Side-chain edits to a minibinder against a bacterial methyltransferase type 11 domain-containing protein

A tryptophan in a helix near the N terminus marked the site examined on this bacterial methyltransferase type 11 domain-containing protein. The site also included other aromatic side chains, charged residues and glycine-containing loops.

The target sequence, which may represent one domain of the protein, was: MDWHSWHGDYDVPDSWLARRLAVVQEQIRTALDACPPGPLTVVSLCAGEGSDLLEVLPTHPRRDDVRARLVELDPRSTAVAEESIRVAGLTGVEVVEGDAALVDHYQDLVPADVVLVCGVFGNIVDADIERTVDTCRQLTKSGGTVIWTRHRGEPDLVPTICRWFEEREFDRVWLSDPEAGFGVGVHRLTGRPDPLKLARSMFVFAGYEQLGG

The starting 67-residue minibinder was: MMTKEEVEEAFKAAFESGDNKFIQKVKSELNKVYAEALKAAAENPTPELKELLDALYYATKVLRDFL

This is the structural model for those sequences.
């Protein structure tokens, strides 16, 4: 098996992963368009290489309004994200190499206009999903949005995650078609944000317990 | 030898069939190996460990992205 070939072809436009990324990117574009004029903030939990946000911002009309923080533990992913930011000249965007579960990383940018929880809910246990949804009440402005993803494998938790948001004063803005095979959801906070409680952890990312020391 | 597209379709089929416990277990074990390799490379970086880390990174990234 030639892992270099795997690496080089990861961006095939019609792959399942590429289609899900395109859906997330469209929802990010829509969320940014909907933000009130003036400065806006974005936080991204477990940002990975940042392909969702960092492929949208360079050509988005609101790029210069955005302050964003991408928190990611994997140093290889953060290096890719940092290079993308540098190449695009995104001076309001930064990457923090750290444990994204710790709310302290976000404190000066929250409550935020857009909260990205992509690639998270399938990588943490169910109790941590609910805790993270609950914490989104601290992270999100009134009128702000959370964009999140999860696989729809058995048991399909996408309906449950929607209910958890909707029990906490979030309205559903958009949800991917079940026939798409993936879950992408967008929820908007209609209530007031909860006060931020520092020194709190939302989740443990499965298999990364040994890295987050 | 499977192509990238064939691997993606196999994971999609496993998710649609409800076989996500197996995928979660593979992801968990692979992430443990990746974490151990990161620690080893931090202590004693070698070209062999770099090549291993490259392969493990892309394998773990694909699995993480499917979830």

All structures were predicted, and every outcome was inferred from them without experimental measurement. Each variant was made from, and compared with, the best design so far, termed the incumbent. Edits always refer to binder residues.

Glu51Lys/Asp54Leu/Lys61Leu altered helix 3, where Glu51 grazed target Trp3, Asp54 touched Trp3 and formed a salt bridge with target Arg76, and Lys61 lay against target Glu49. Predicted affinity decreased. The pose shifted, positions 51 and 54 had no stable contacts, and Leu61 met target Asp74. Loss of charge complementarity was a plausible cause, although the edits were not separated.

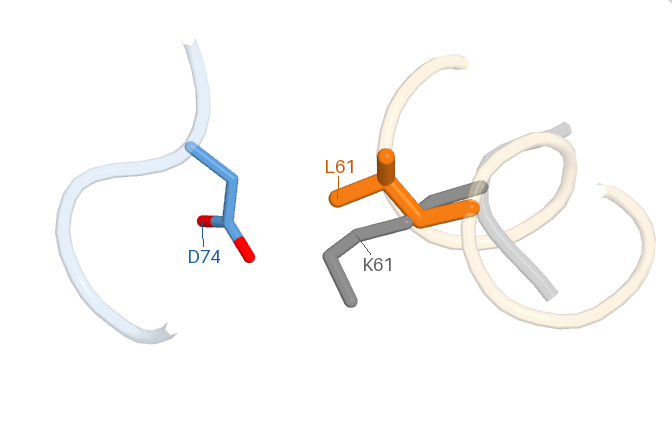
Lys61Leu near target Asp74, with the old binder overlaid on the new pose, the old side chain in gray, the new one in orange and the target in blue. Dashes in these pictures mark polar contacts in a single prediction; the text counts only contacts that most of the models share.

In Tyr34His/Val62Tyr/Phe66Tyr, the replaced Tyr34 of helix 2 had hydrogen-bonded to target Asp74, while in helix 3 Val62 had brushed target Tyr10 and Phe66 had contacted target Trp16 and Leu17. The combination was predicted to be beneficial and became the incumbent. His34 hydrogen-bonded to target Tyr208, Tyr62 reached Leu17, and Tyr66 stayed against Trp16. The larger residue at 62 may have covered the hydrophobic surface better, but no single edit could be credited.

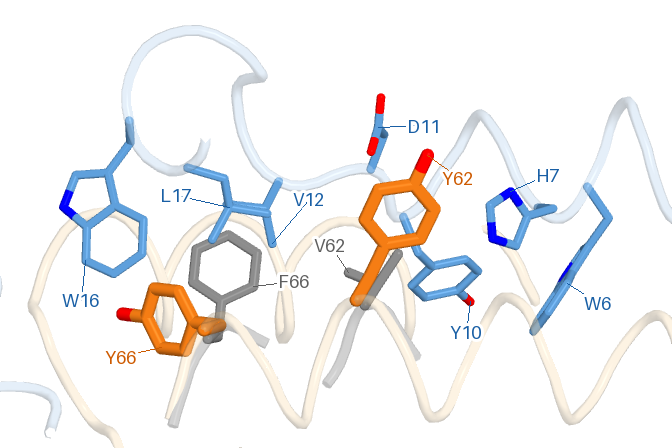
Phe66Tyr and Val62Tyr with target residues including Tyr10, Trp16 and Leu17.

Arg64Gln replaced a helix 3 arginine that formed a salt bridge with target Glu72, hydrogen-bonded to the target Cys46 backbone and contacted target Asn123 and Phe205. Predicted affinity decreased sharply. Gln64 retained the Phe205 contact and its backbone bond to Asn123, and found the backbone of target Gly119. The shorter, neutral amide probably could not compensate for the lost Glu72 and Cys46 interactions.

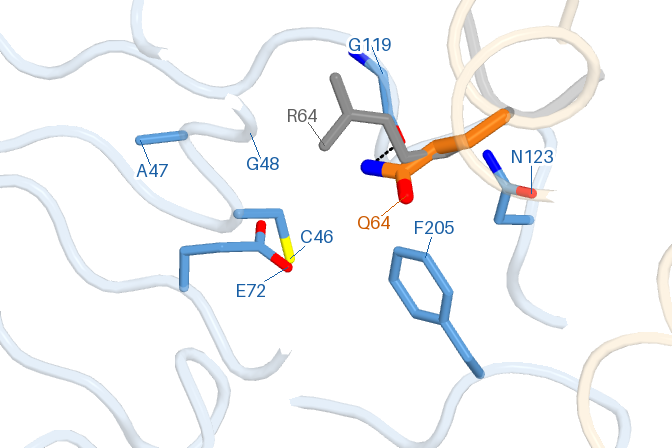
Arg64Gln among target Cys46, Glu72, Gly119, Asn123 and Phe205.

Tyr62Phe removed the hydroxyl from the helix 3 ring resting on target Leu17. The edit was predicted to be neutral, and Tyr62 was retained. Phe62 touched target Pro13 as well as Leu17, suggesting that the ring sufficed here.

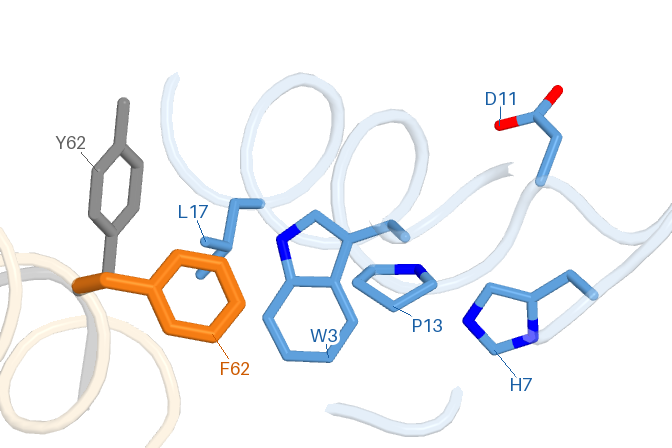
Tyr62Phe beside target Pro13 and Leu17.

At Lys32 in helix 2, which contacted target Gly207 and shared a backbone hydrogen bond with it, the edit was Lys32Arg. Predicted affinity was essentially unchanged, and the incumbent stood. Arg32 made the same contacts, as might be expected of an interaction made largely through the main chain.

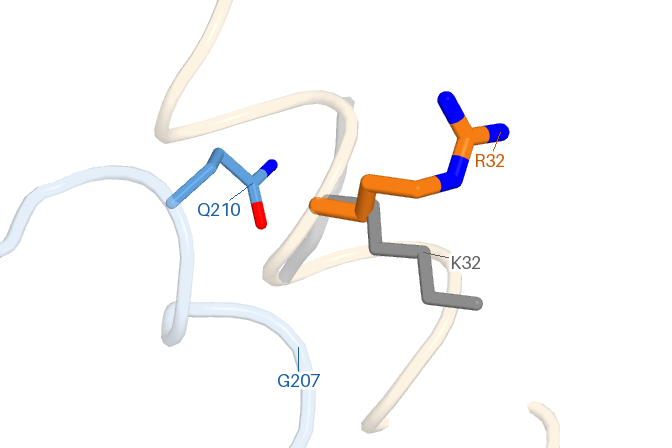
Lys32Arg near target Gly207 and Gln210.

Tyr57Phe changed a helix 3 tyrosine that hydrogen-bonded to target Glu49 and lay against target Asp74, Arg76 and Ser77. This variant was predicted to be deleterious. The ring still met Asp74 and Arg76 but lost Glu49 and Ser77, implying that the hydroxyl helped anchor it in this polar patch.

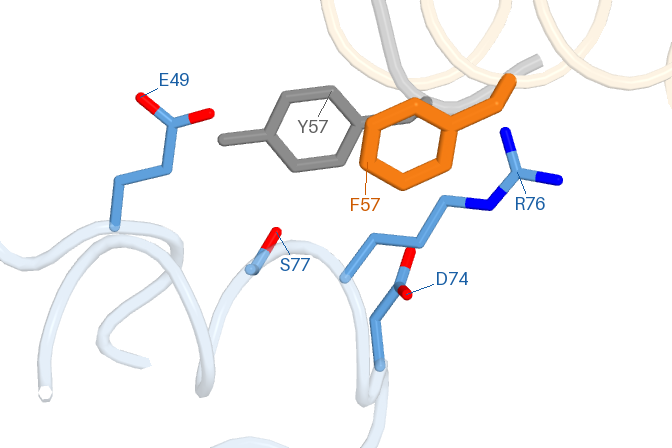
Tyr57Phe with target Glu49, Asp74, Arg76 and Ser77.

Asp65Glu lengthened a helix 3 residue whose backbone hydrogen-bonded to target Arg20. The predicted effect was neutral, and the edit was not carried forward. Glu65 preserved that bond, which presumably depended little on side-chain length.

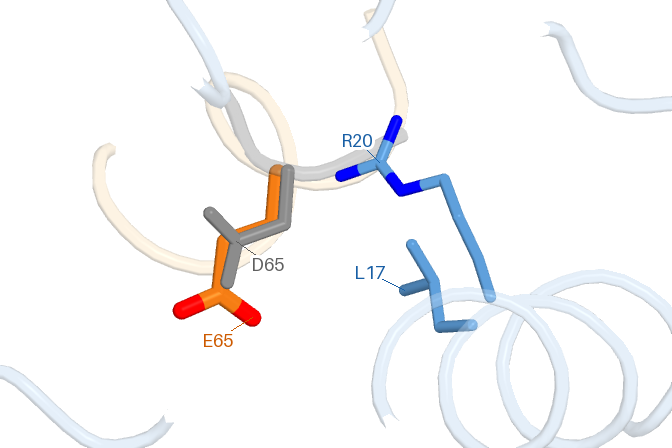
Asp65Glu near target Leu17 and Arg20.

Tyr58 of helix 3 leaned on target His7 before the edit Tyr58Phe. Predicted affinity stayed about level, leaving the incumbent in place. Phe58 contacted both His7 and target Trp3, so this hydroxyl appeared dispensable, unlike its neighbor at 57.

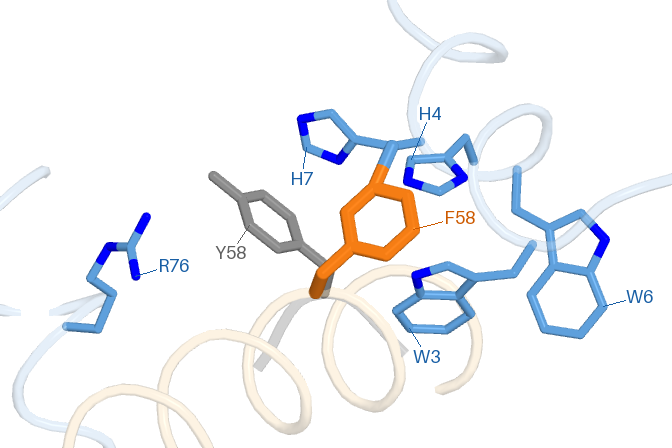
Tyr58Phe with target residues including Trp3, His7 and Arg76.

Leu67Phe altered the binder's C-terminal residue, which nestled against target Gly122, Asn123 and His151 and made a backbone hydrogen bond with His151. A decrease in affinity was predicted. Phe67 kept that bond but lost Asn123, and binder Asn20 lost its hold on His151. The rigid ring may have fitted between these loops less well than leucine.

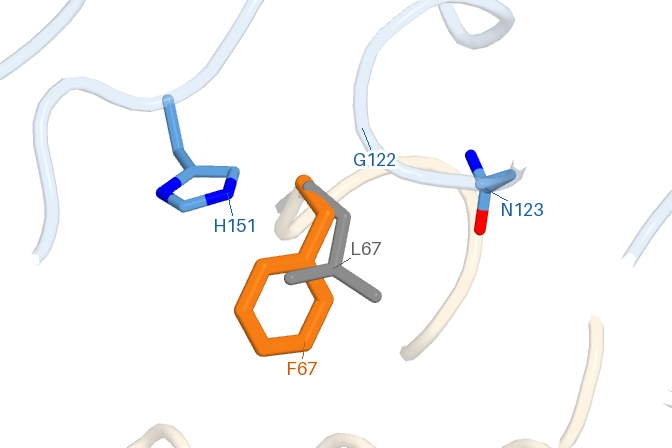
Leu67Phe beside target Gly122, Asn123 and His151.

Arg64Met placed a long, uncharged side chain where arginine engaged target Cys46, Glu72, Asn123 and Phe205. It was predicted to be strongly deleterious. No reliable pose was obtained, so new contacts could not be assigned. Together with the glutamine result, this suggested that a flexible chain was insufficient without the charged guanidinium group.

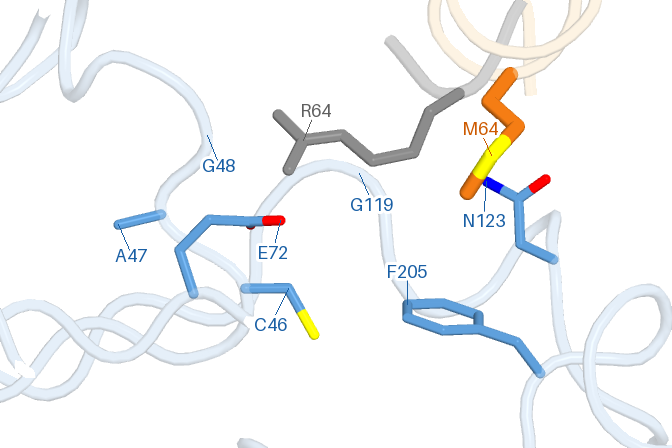
Arg64Met with target Cys46, Glu72, Asn123 and Phe205.

Ala55Val enlarged a helix 3 alanine in contact with target Trp3. Little change in affinity was predicted, and alanine was kept. Val55 had no persistent target contact, suggesting that the original one contributed little.

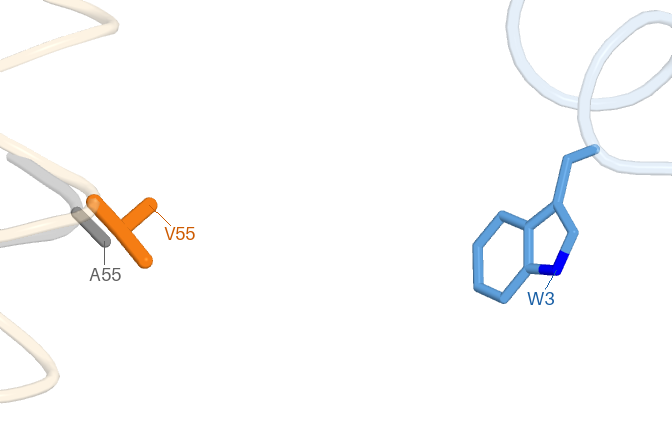
Ala55Val near target Trp3.

Glu8Asp/Asn20Ser/Arg64Gly spanned all three helices. Glu8 had no stable partner, Asn20 hydrogen-bonded to target His151 and touched target Gly153, and Arg64 held its network around target Glu72. Predicted affinity decreased greatly. In a shifted pose, Asp8 approached the like-charged target Asp9, Ser20 only skimmed His151 and Gly153, and Gly64 kept just its backbone bond to target Asn123. The other edits at 64 suggested that losing arginine could account for this, although the accompanying edits may have contributed.

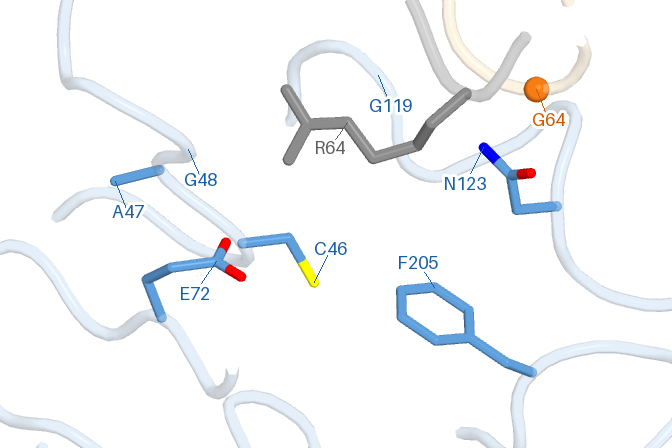
Arg64Gly with target Cys46, Glu72, Asn123 and Phe205.

With Tyr57Leu, an aliphatic side chain replaced the tyrosine that bonded to target Glu49 and touched target Asp74, Arg76 and Ser77. The edit was predicted to be deleterious. Leu57 contacted target Leu73 and Asp74. Like phenylalanine, it could not donate a side-chain hydrogen bond to Glu49, a likely shared cause.

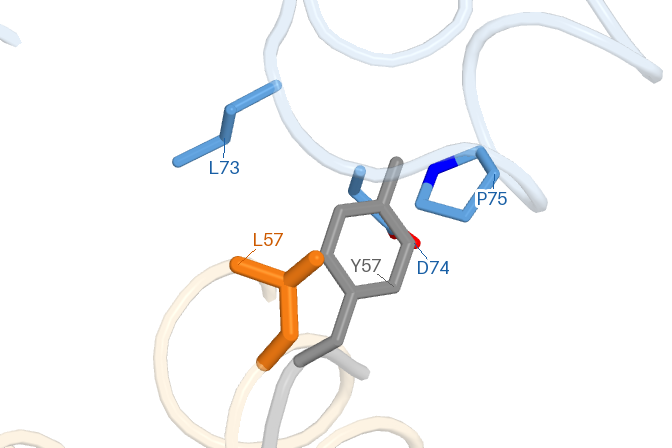
Tyr57Leu near target Leu73, Asp74 and Pro75, with the old binder overlaid on the new pose.

Lys27Phe changed a helix 2 lysine that made only glancing contact with target Asn123 and Phe205. A large decrease in affinity was predicted, and the binder could not be placed with confidence. The sparse original contacts did not explain so large an effect; a bulky ring may have been hard to accommodate.

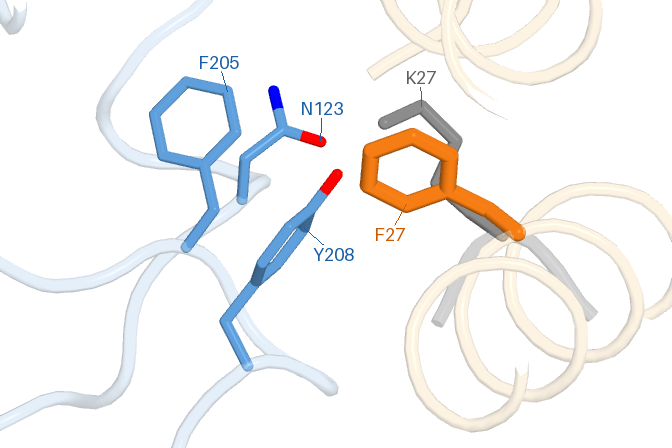
Lys27Phe with target Asn123, Phe205 and Tyr208.

Lys61Ser shortened the helix 3 lysine lying against target Glu49. Predicted affinity decreased. Ser61 lost Glu49 and only just reached target Ser77. A long, positive side chain probably suited this acidic neighborhood, consistent with the earlier variant containing Leu61.

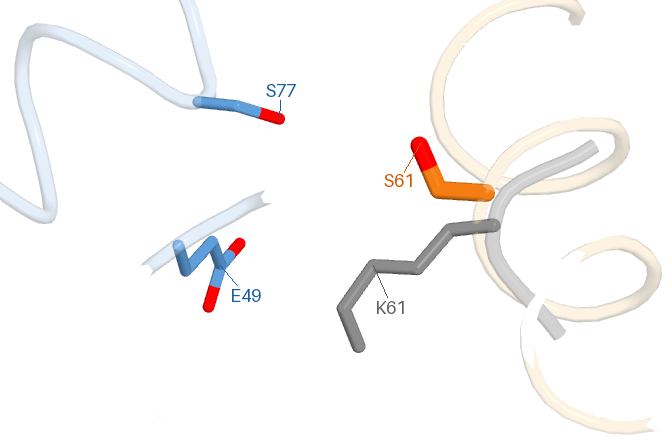
Lys61Ser near target Glu49 and Ser77.

Lys50Glu reversed the charge of a helix 3 residue that had no lasting contact with the target. Predicted affinity increased, and this variant became the incumbent. The Glu50 backbone hydrogen-bonded to target Arg76, while binder Lys61 gained a salt bridge with target Glu49. Because the new hydrogen bond used the main chain, the side chain may have helped indirectly, by making the local charge more favorable to Arg76.

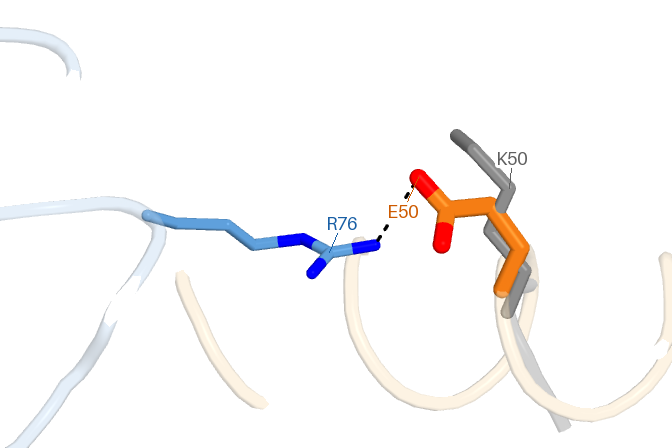
Lys50Glu beside target Arg76.

Asn20Val replaced the helix 2 asparagine that touched and hydrogen-bonded to target His151. The edit was predicted to be beneficial and was carried forward. Val20 sat against His151 and target Gly153, and the pose shifted, bringing binder Glu8 to target Met1 and binder Phe11 to target Trp3, while helix 2 lost hydrogen bonds to the target Gly122 and Ala206 backbones. The gain may have reflected nonpolar contact at 20, closer engagement of helix 1, or both.

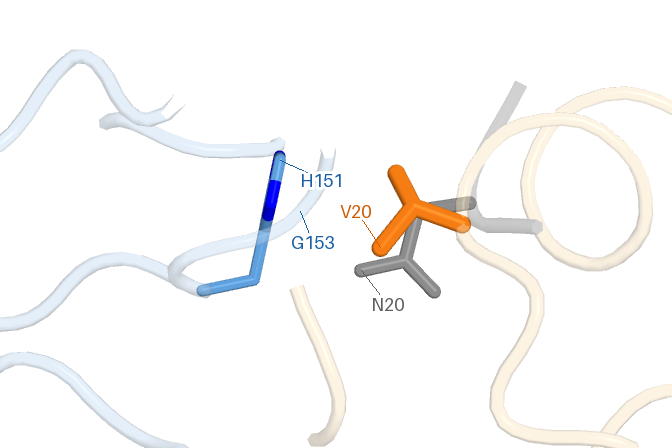
Asn20Val with target His151 and Gly153.

Phe11Tyr added a hydroxyl to a helix 1 ring seated against target Met1, Trp3 and Trp6. This was predicted to be strongly deleterious. Tyr11 kept the tryptophans but lost Met1, and binder Tyr57 lost its hydrogen bond to target Glu49. A polar group was probably poorly tolerated in this hydrophobic cluster and may have disturbed the wider interface.

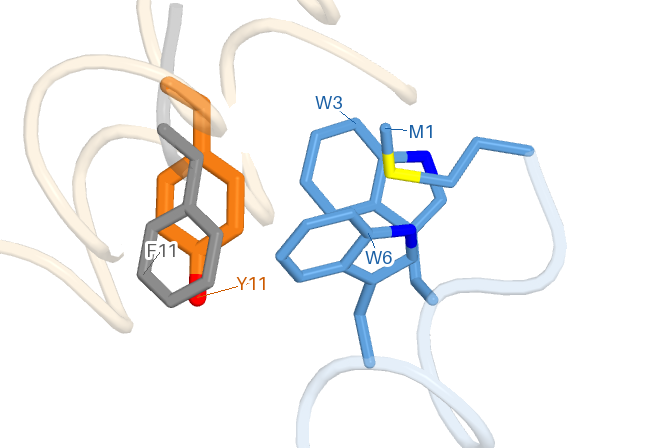
Phe11Tyr among target Met1, Trp3 and Trp6.

The best design overall carried Asn20Val/Tyr34His/Lys50Glu/Val62Tyr/Phe66Tyr. Its predicted affinity was far above that of the start, and its interface was modelled with confidence. Its sequence was: MMTKEEVEEAFKAAFESGDVKFIQKVKSELNKVHAEALKAAAENPTPELEELLDALYYATKYLRDYL

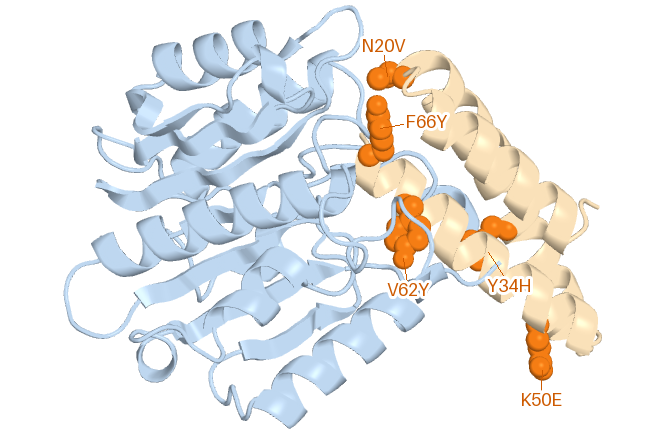
The final complex, with the target in pale blue, the binder in pale orange and side chains differing from the start as orange spheres.

The predictions favored a binder whose helix 3 matched the target's charged and polar surface. Arginine at 64 was strongly preferred over every replacement tried, although the final model showed it at target Asn123 and Phe205 without the earlier Glu72 salt bridge. Tyrosine at 57 and lysine at 61 suited target Glu49, and acidic residues at 50 and probably 54 suited the neighborhood of target Arg76. Elsewhere, the predictions favored phenylalanine at 11 against target Met1, Trp3 and Trp6, with the aliphatic Val20 and Leu67 beside target His151. Aromatic rings at 58, 62 and 66 covered the target's tryptophans, and the hydroxyls at 58 and 62 appeared optional where tested, as did the choice between the similar residues tried at 32, 55 and 65. The models disfavored removing the positive charge at 61 or 64, losing the hydroxyl at 57, adding one at 11, and placing phenylalanine at 27 or 67.